User: Which surface of the DUF2384 domain-containing protein from Emticicia does this minibinder cover?

Target: MSEVMFLLFNQSVKNQSDLIELARTGIPKNAVVKMAKQLSFSGKELAIIINLSERTLQRYPDNKKLEKTASEKAIQLAKLYERGSEVWGDLERFKGWMRHPNPFLGSKTPLEILDTNFGFEMVLDEIGRIEHGILA

Starting binder: MKAEKRVLRTLKENKHFFSEEEIKELEELVEKDKEKATEKLSEYIEERIRKGKGINDLNLIRLFYLASNIFTSNYEEIERKYKRLVEIYKKR

Backbone model:
């Protein structure tokens, strides 16, 4: 269980079926904002990652359930940080890595390419190289 | 220290790139002085790059970058050492 995933759902999530249903049901705005604060995202950064305008996100009521696509992106973001925190053994160090330009990501920060699914895949691949022994 | 130990275990299992003595030195340094561990790793990789031209040389530079980001958050020094390794690779 990840502390990040718990913040997003206020529960442990152990299987993909749970995640699919949560995306379809929708994640409440206040849960996503809480997660974003814990992960040190600005409102603008969060809005970009979940593909909403910052103004739209600000106007949502706290209990409003996000659309399926935005909810899926929030879940993906939480999973990425959970994995990174586990691999680094420290959430704050992983946050630092996510904000530092990376030559293997076109000299962009990992955070700034999360605005696309391809960027998510690239960042997860980079994390996986450490986790799964790519260093072999 | 779990992440650092995982990286070091991976290096140890890769006997083609690093000797047992080099790994032991890195293990000791990571416990005492992570910046020095990063410096020694860059030195070992530089040595391999200077000796050969192989498909794995770029992977060794990538290995340096990934491992050093686990060892320390001194990104300025990581970038400086990374750029040095890249320059050495390009000049061969």

Reply: It covers the target's C-terminal region: helical residues including W88, R93 and W97, the H100 to F104 loop, the helix from E126 to H132, and the tail beyond. The binder faces it mainly with helices 1, 4 and 5. All structures and binding effects here are computed predictions, not laboratory measurements.

User: Take the starting binder as the reference, to be replaced whenever a design beats it. How do T10R and F17I together alter the way it recognises the target?

Reply: Predicted recognition is about the same, so the reference stays. In helix 1, T10 touches target G133, whereas arginine lies against H132 and hydrogen-bonds to the E131 backbone. Loop residue 17 gains a contact with target L135, but binder L63 loses its own, so the changes may cancel.

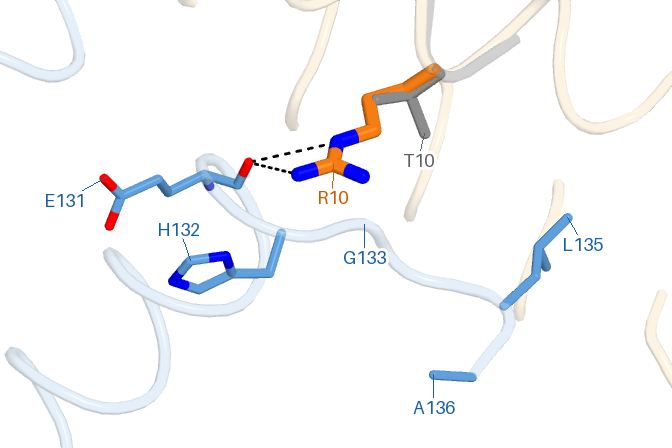
T10R near target E131, H132 and G133, with the old side chain gray, the new one orange and target residues blue. In every panel, a dashed line is a polar contact in that particular model; the description keeps to bonds found in a majority of the models.

User: What's Y65W likely to do to binding?

Reply: Likely enhance it, the predictions say. Y65, in helix 4, hydrogen-bonds to the target's P101 backbone and rests against P103 and F104. Tryptophan gives up that bond but spreads across H100, N102, P103 and F104. Its broader ring probably covers this loop better. This design becomes the reference.

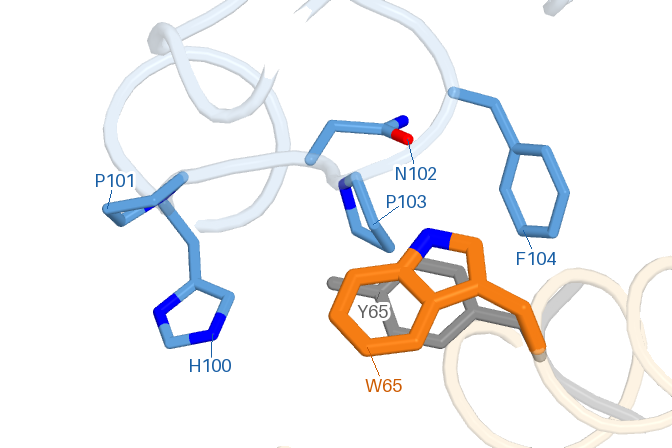
Y65W beside the target loop from H100 to F104.

User: True or false: the R62Y, L63A variant is predicted to bind less tightly than the reference.

Reply: False; it is predicted to bind more tightly, and both helix 4 mutations are kept. R62 forms a salt bridge with target E126 but sits near the positive R129. Tyrosine hydrogen-bonds to both and still touches F104, plausibly relieving repulsion. A63 meets target L135, which L63 only grazes, and binder V7 gains I134. Neither mutation can be credited alone.

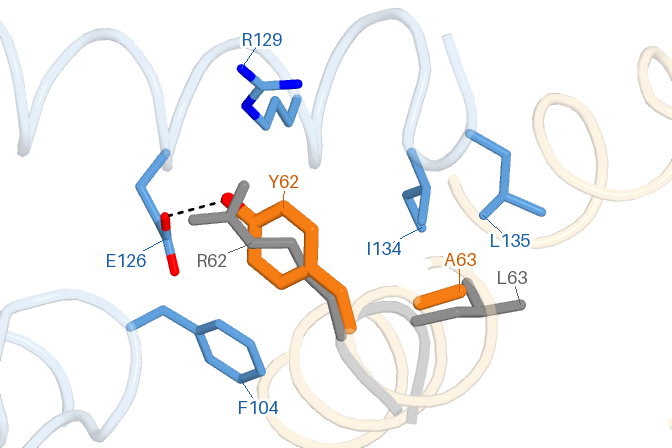
R62Y and L63A with target F104, E126, R129 and L135.

User: Thinking about W65Y with L66M. Worth it?

Reply: Probably not; binding is predicted to fall sharply. Tyrosine hydrogen-bonds to target N102 and touches P103, F104 and I130, but offers a smaller ring. Next door, L66 contacts target E126, R129, I130 and I134, while methionine keeps only I130. Either mutation could be responsible, and neither is kept.

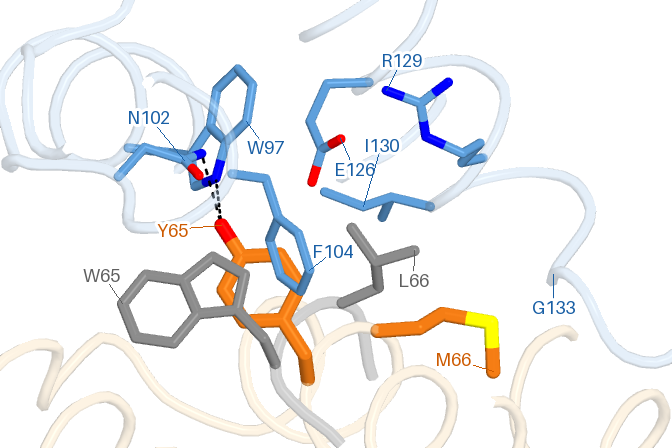
W65Y and L66M with target N102, F104, R129 and I130.

User: How does T10L alter recognition?

Reply: Predicted recognition improves, making this the new reference. Threonine touches target G133, whereas leucine reaches H132 and I134, and binder N14 gains a hydrogen bond to the I134 backbone. Leucine's nonpolar, forked tip seems to fit the start of the target's tail.

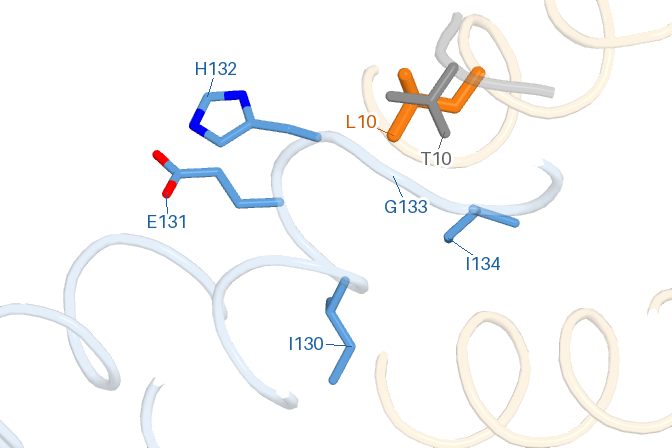
T10L beside target H132, G133 and I134.

User: What's N69F likely to do to binding?

Reply: Likely diminish it, by the predictions, so N69 stays. This helix 4 residue keeps its backbone hydrogen bond to target W88 and its contact with W97, and the ring adds H100. However, binder Y75 and N14 lose their hydrogen bonds to the backbones of W97 and I134. The extra bulk may displace neighbouring contacts.

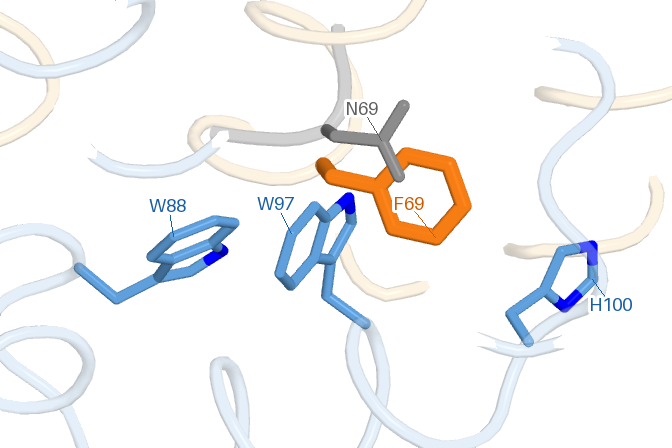
N69F with target W88, W97 and H100.

User: True or false: W65T is predicted to bind less tightly than the reference.

Reply: True, far less tightly, so W65 stays. Tryptophan lies across target N102, P103 and F104, but with threonine the binder cannot be placed reliably, so its contacts are unknown. Such a short side chain presumably leaves much of the loop uncovered.

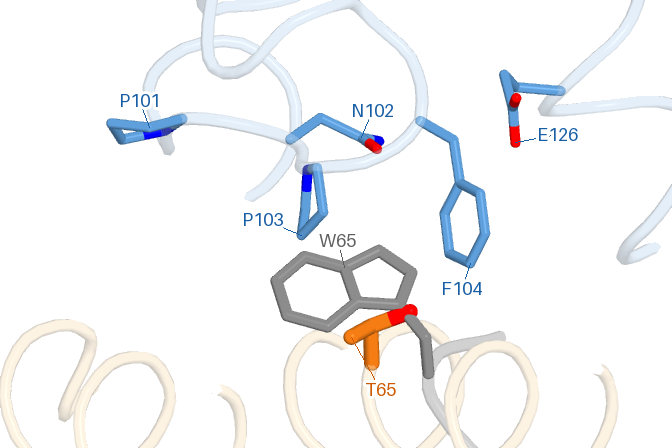
W65T near target N102, P103 and F104.

User: Thinking about L66M alone. Worth it?

Reply: Probably not; predicted binding falls, and the reference stands. Leucine touches target R129, I130 and I134, and methionine only I130. Binder N14 and F17 also lose their hold on the tail. A compact, branched side chain may bridge the target's helix and tail better than a flexible one.

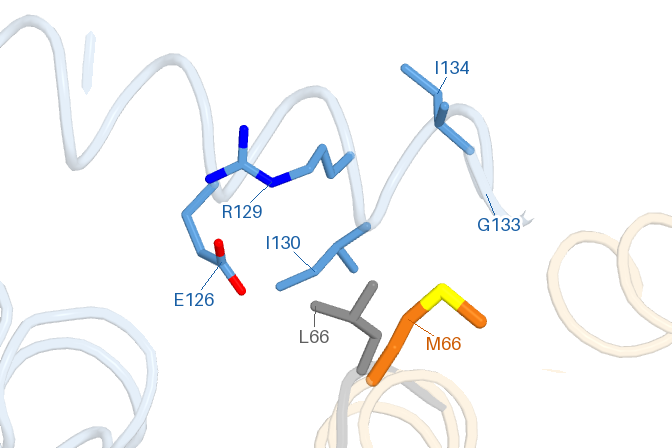
L66M with target R129, I130 and I134.

User: How does R6Q alter recognition?

Reply: Predicted recognition worsens greatly, so R6 stays. From helix 1, arginine hydrogen-bonds to the backbones of target V87 and E131 and lies along E131. Glutamine retains only the E131 bond, and binder N14 loses its bond to I134. Arginine's length and multiple hydrogen-bond donors probably let it span this gap.

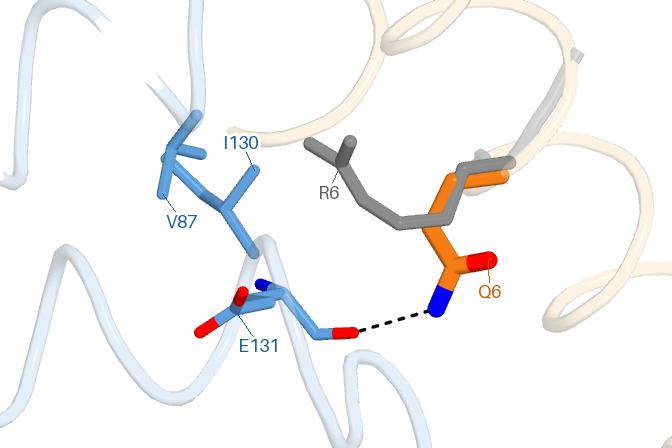
R6Q with target V87, I130 and E131.

User: What's W65Y alone likely to do to binding?

Reply: Likely diminish it a great deal, in the predictions, so it is dropped. Tyrosine still touches target N102, P103 and F104, even adding a hydrogen bond to N102. Yet binder L10, L11 and N14 lose contacts with H132, L135 and I134, respectively. The larger ring may help seat the whole binder, which a new hydrogen bond does not make up for.

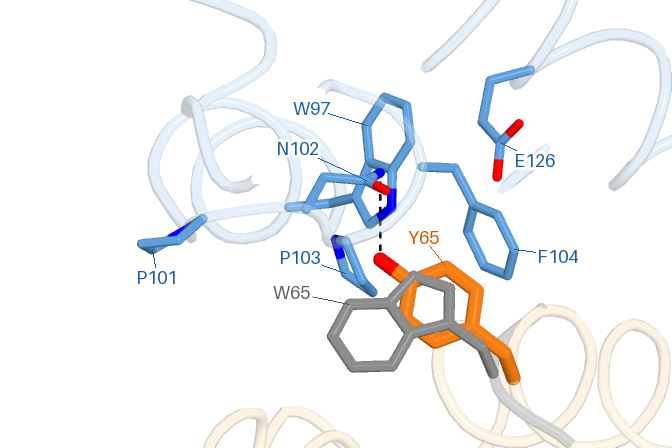
W65Y against target N102, P103 and F104.

User: True or false: the L10M, Y75L variant is predicted to bind less tightly than the reference.

Reply: True, by a wide margin, and neither is kept. Methionine trades leucine's contacts with target H132 and I134 for G133. In helix 5, Y75 touches target G96, W97 and H100 and hydrogen-bonds to the W97 backbone. Leucine loses W97 altogether, though its backbone bonds to H100. Both sites change, so the blame cannot be assigned.

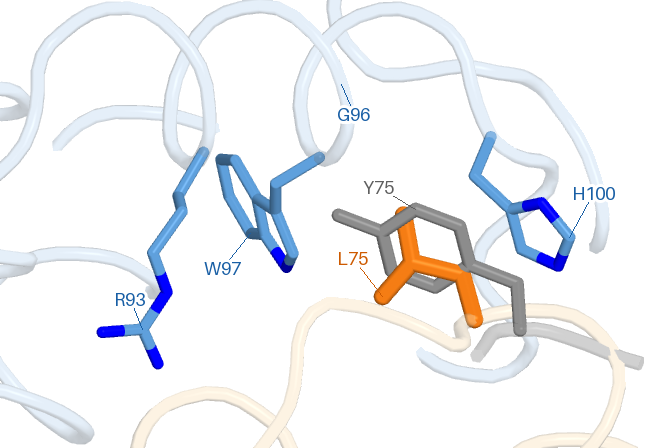
Y75L with target R93, G96, W97 and H100.

User: Thinking about F71D. Worth it?

Reply: Probably not; a large drop in binding is predicted, with no dependable arrangement of the complex, so F71 stays. This helix 4 residue hydrogen-bonds to target R93 through its backbone, which aspartate could also do, so that contact doesn't explain the result. Replacing a hydrophobic ring with a charge may disturb the binder's own packing.

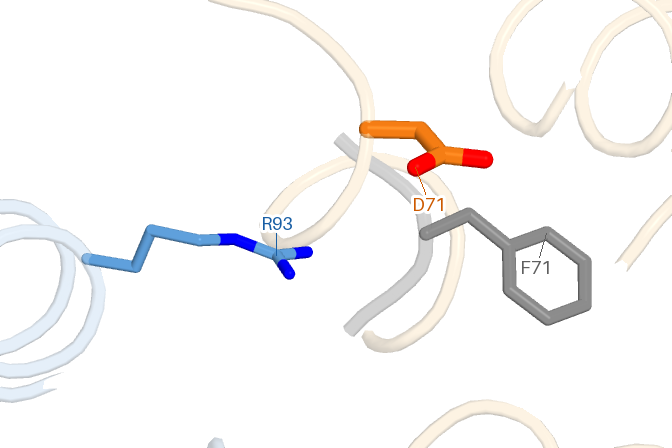
F71D near target R93, with the variant laid onto the earlier design's pose.

User: How does A67P alter recognition?

Reply: Predicted recognition worsens markedly, so A67 stays. Alanine only brushes target I134, and proline makes no lasting contact. Binder V7 and L10 also lose I134, and L11 loses L135. Proline lacks the backbone NH that a helix relies on, so it may distort helix 4 and shift helix 1.

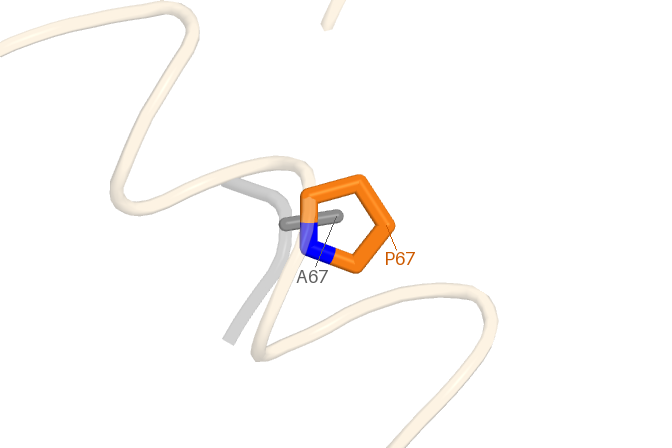
A67P, with no target residue close enough to be drawn.

User: What are F18M and L66F together likely to do to binding?

Reply: Likely diminish it sharply, according to the predictions, so both are dropped. Loop residue F18 grazes target L135, and methionine makes no consistent contact. F66 touches the same R129, I130 and I134 as leucine, yet binder V7, L11 and N14 lose contacts with the tail. The ring may crowd the tail, though F18M could equally be the cause.

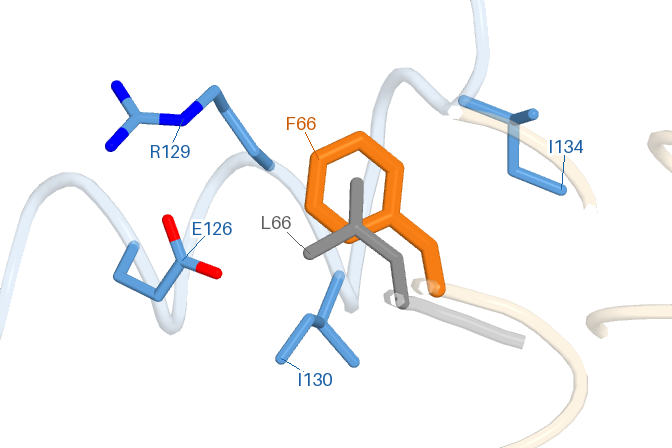
L66F with target E126, R129, I130 and I134.

User: True or false: K34R is predicted to bind less tightly than the reference.

Reply: False; it is predicted to bind more tightly and becomes the reference. K34, in helix 3, has no persistent target contact, while arginine lies against target R93. Both are positive, but their flat guanidinium groups can stack, which might help. Binder N59 gains L135, while Y62 and I70 lose hydrogen bonds to R129 and R93, so the contacts don't fully explain the gain.

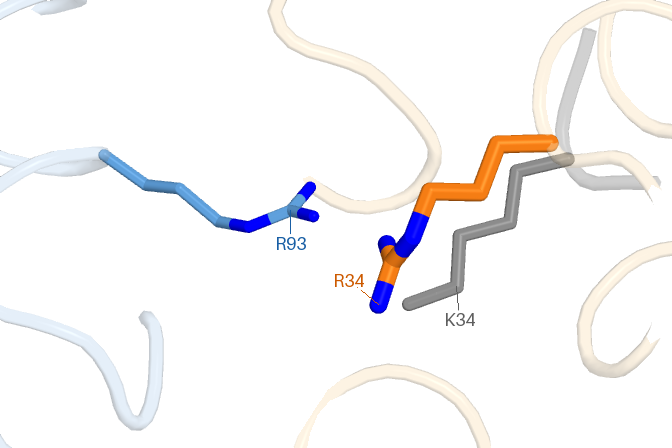
K34R beside target R93.

User: Thinking about F17T. Worth it?

Reply: Probably not; predicted binding falls steeply, so F17 stays. Its ring touches target L135, while threonine makes no sustained contact. Binder L11, N14 and N59 also lose contacts with the tail. A larger hydrophobic side chain probably helps enclose L135, consistent with isoleucine reaching it earlier.

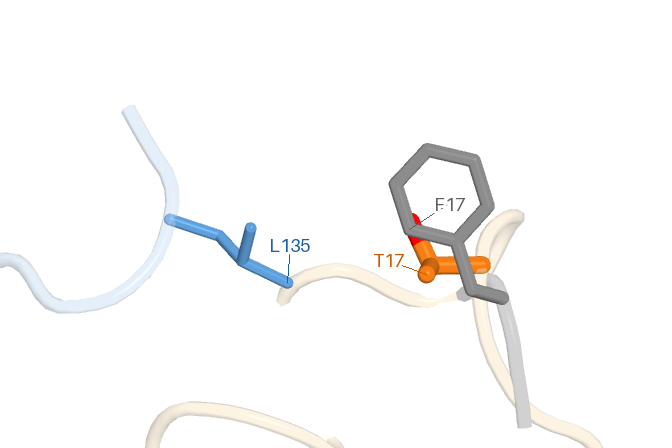
F17T near target L135.

User: How does L10I alter recognition?

Reply: Predicted recognition worsens greatly, so L10 stays. Isoleucine keeps target H132 but loses I134, as do binder L11 and N14. It is as hydrophobic as leucine but branches nearer the backbone, so shape appears to matter here.

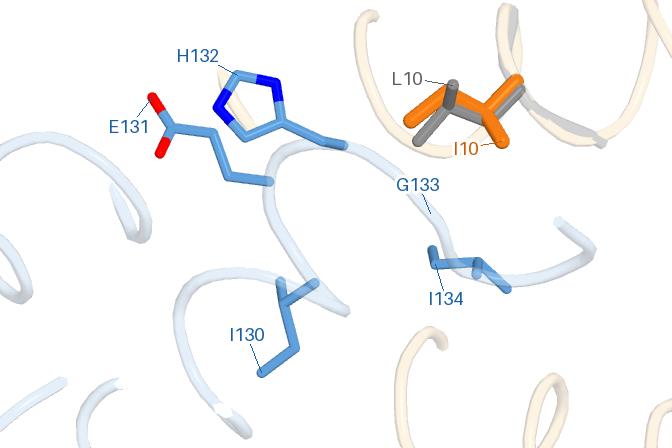
L10I beside target H132, G133 and I134.

User: What are L60Y and Y75L together likely to do to binding?

Reply: Likely diminish it greatly, the predictions say, and the reference stands. In helix 4, L60 skims target L135, and tyrosine makes no stable contact. L75 still touches target W97 and H100 but loses G96 and the hydrogen bonds to the R93 and W97 backbones. Helix 1 loses contacts too. Losing Y75's ring and hydroxyl is a plausible cause, but Y75L never appears alone.

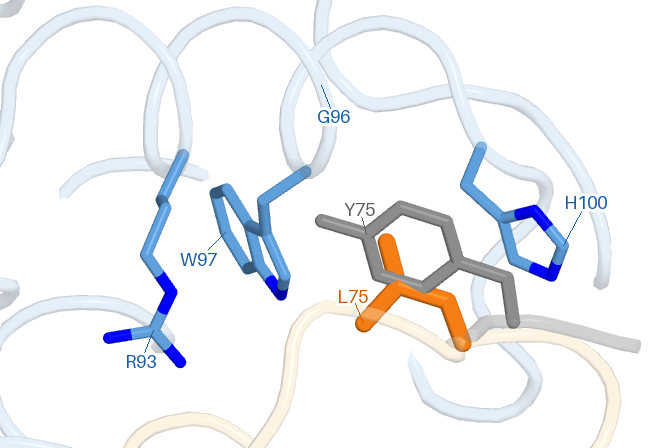
Y75L with target R93, G96, W97 and H100.

User: Which design is best overall?

Reply: The one carrying T10L, K34R, R62Y, L63A and Y65W. It is predicted to bind far better than the start, with a confidently modelled interface.

Its sequence: MKAEKRVLRLLKENKHFFSEEEIKELEELVEKDREKATEKLSEYIEERIRKGKGINDLNLIYAFWLASNIFTSNYEEIERKYKRLVEIYKKR

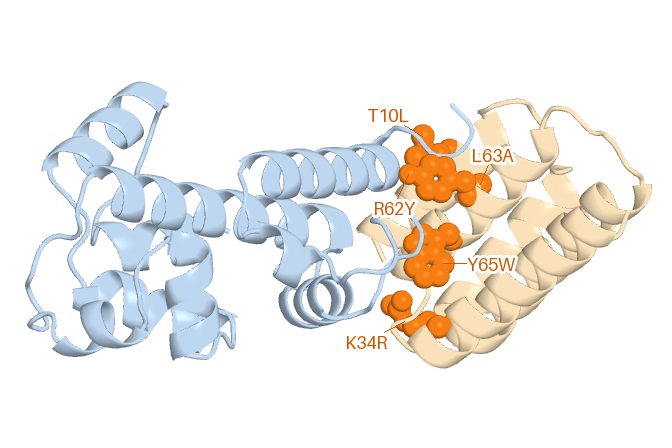
The whole final complex, with the target pale blue, the binder pale orange and side chains that differ from the start as orange spheres.

User: So what does this target want from a binder?

Reply: The predictions favor tryptophan at binder position 65, covering target N102 to F104, and leucines at 10 and 66, flanking target I134. They favor a long arginine at 6, reaching the V87 and E131 backbones, and a large hydrophobic residue at 17, against L135. Binder N14's hydrogen bond to the I134 backbone disappears in many designs predicted to be weaker.

Arginine at 34 is favored for less clear reasons. Y62 beside target E126 and R129 is supported only together with the small A63, and Y75 against W97 only through paired mutations.

The predictions argue against smaller side chains at 6 and 65, threonine at 17, isoleucine at 10, methionine at 66, proline at 67, phenylalanine at 69 and aspartate at 71. Overall, they favor closely fitting side chains that hold the target's loop and hydrophobic tail at once.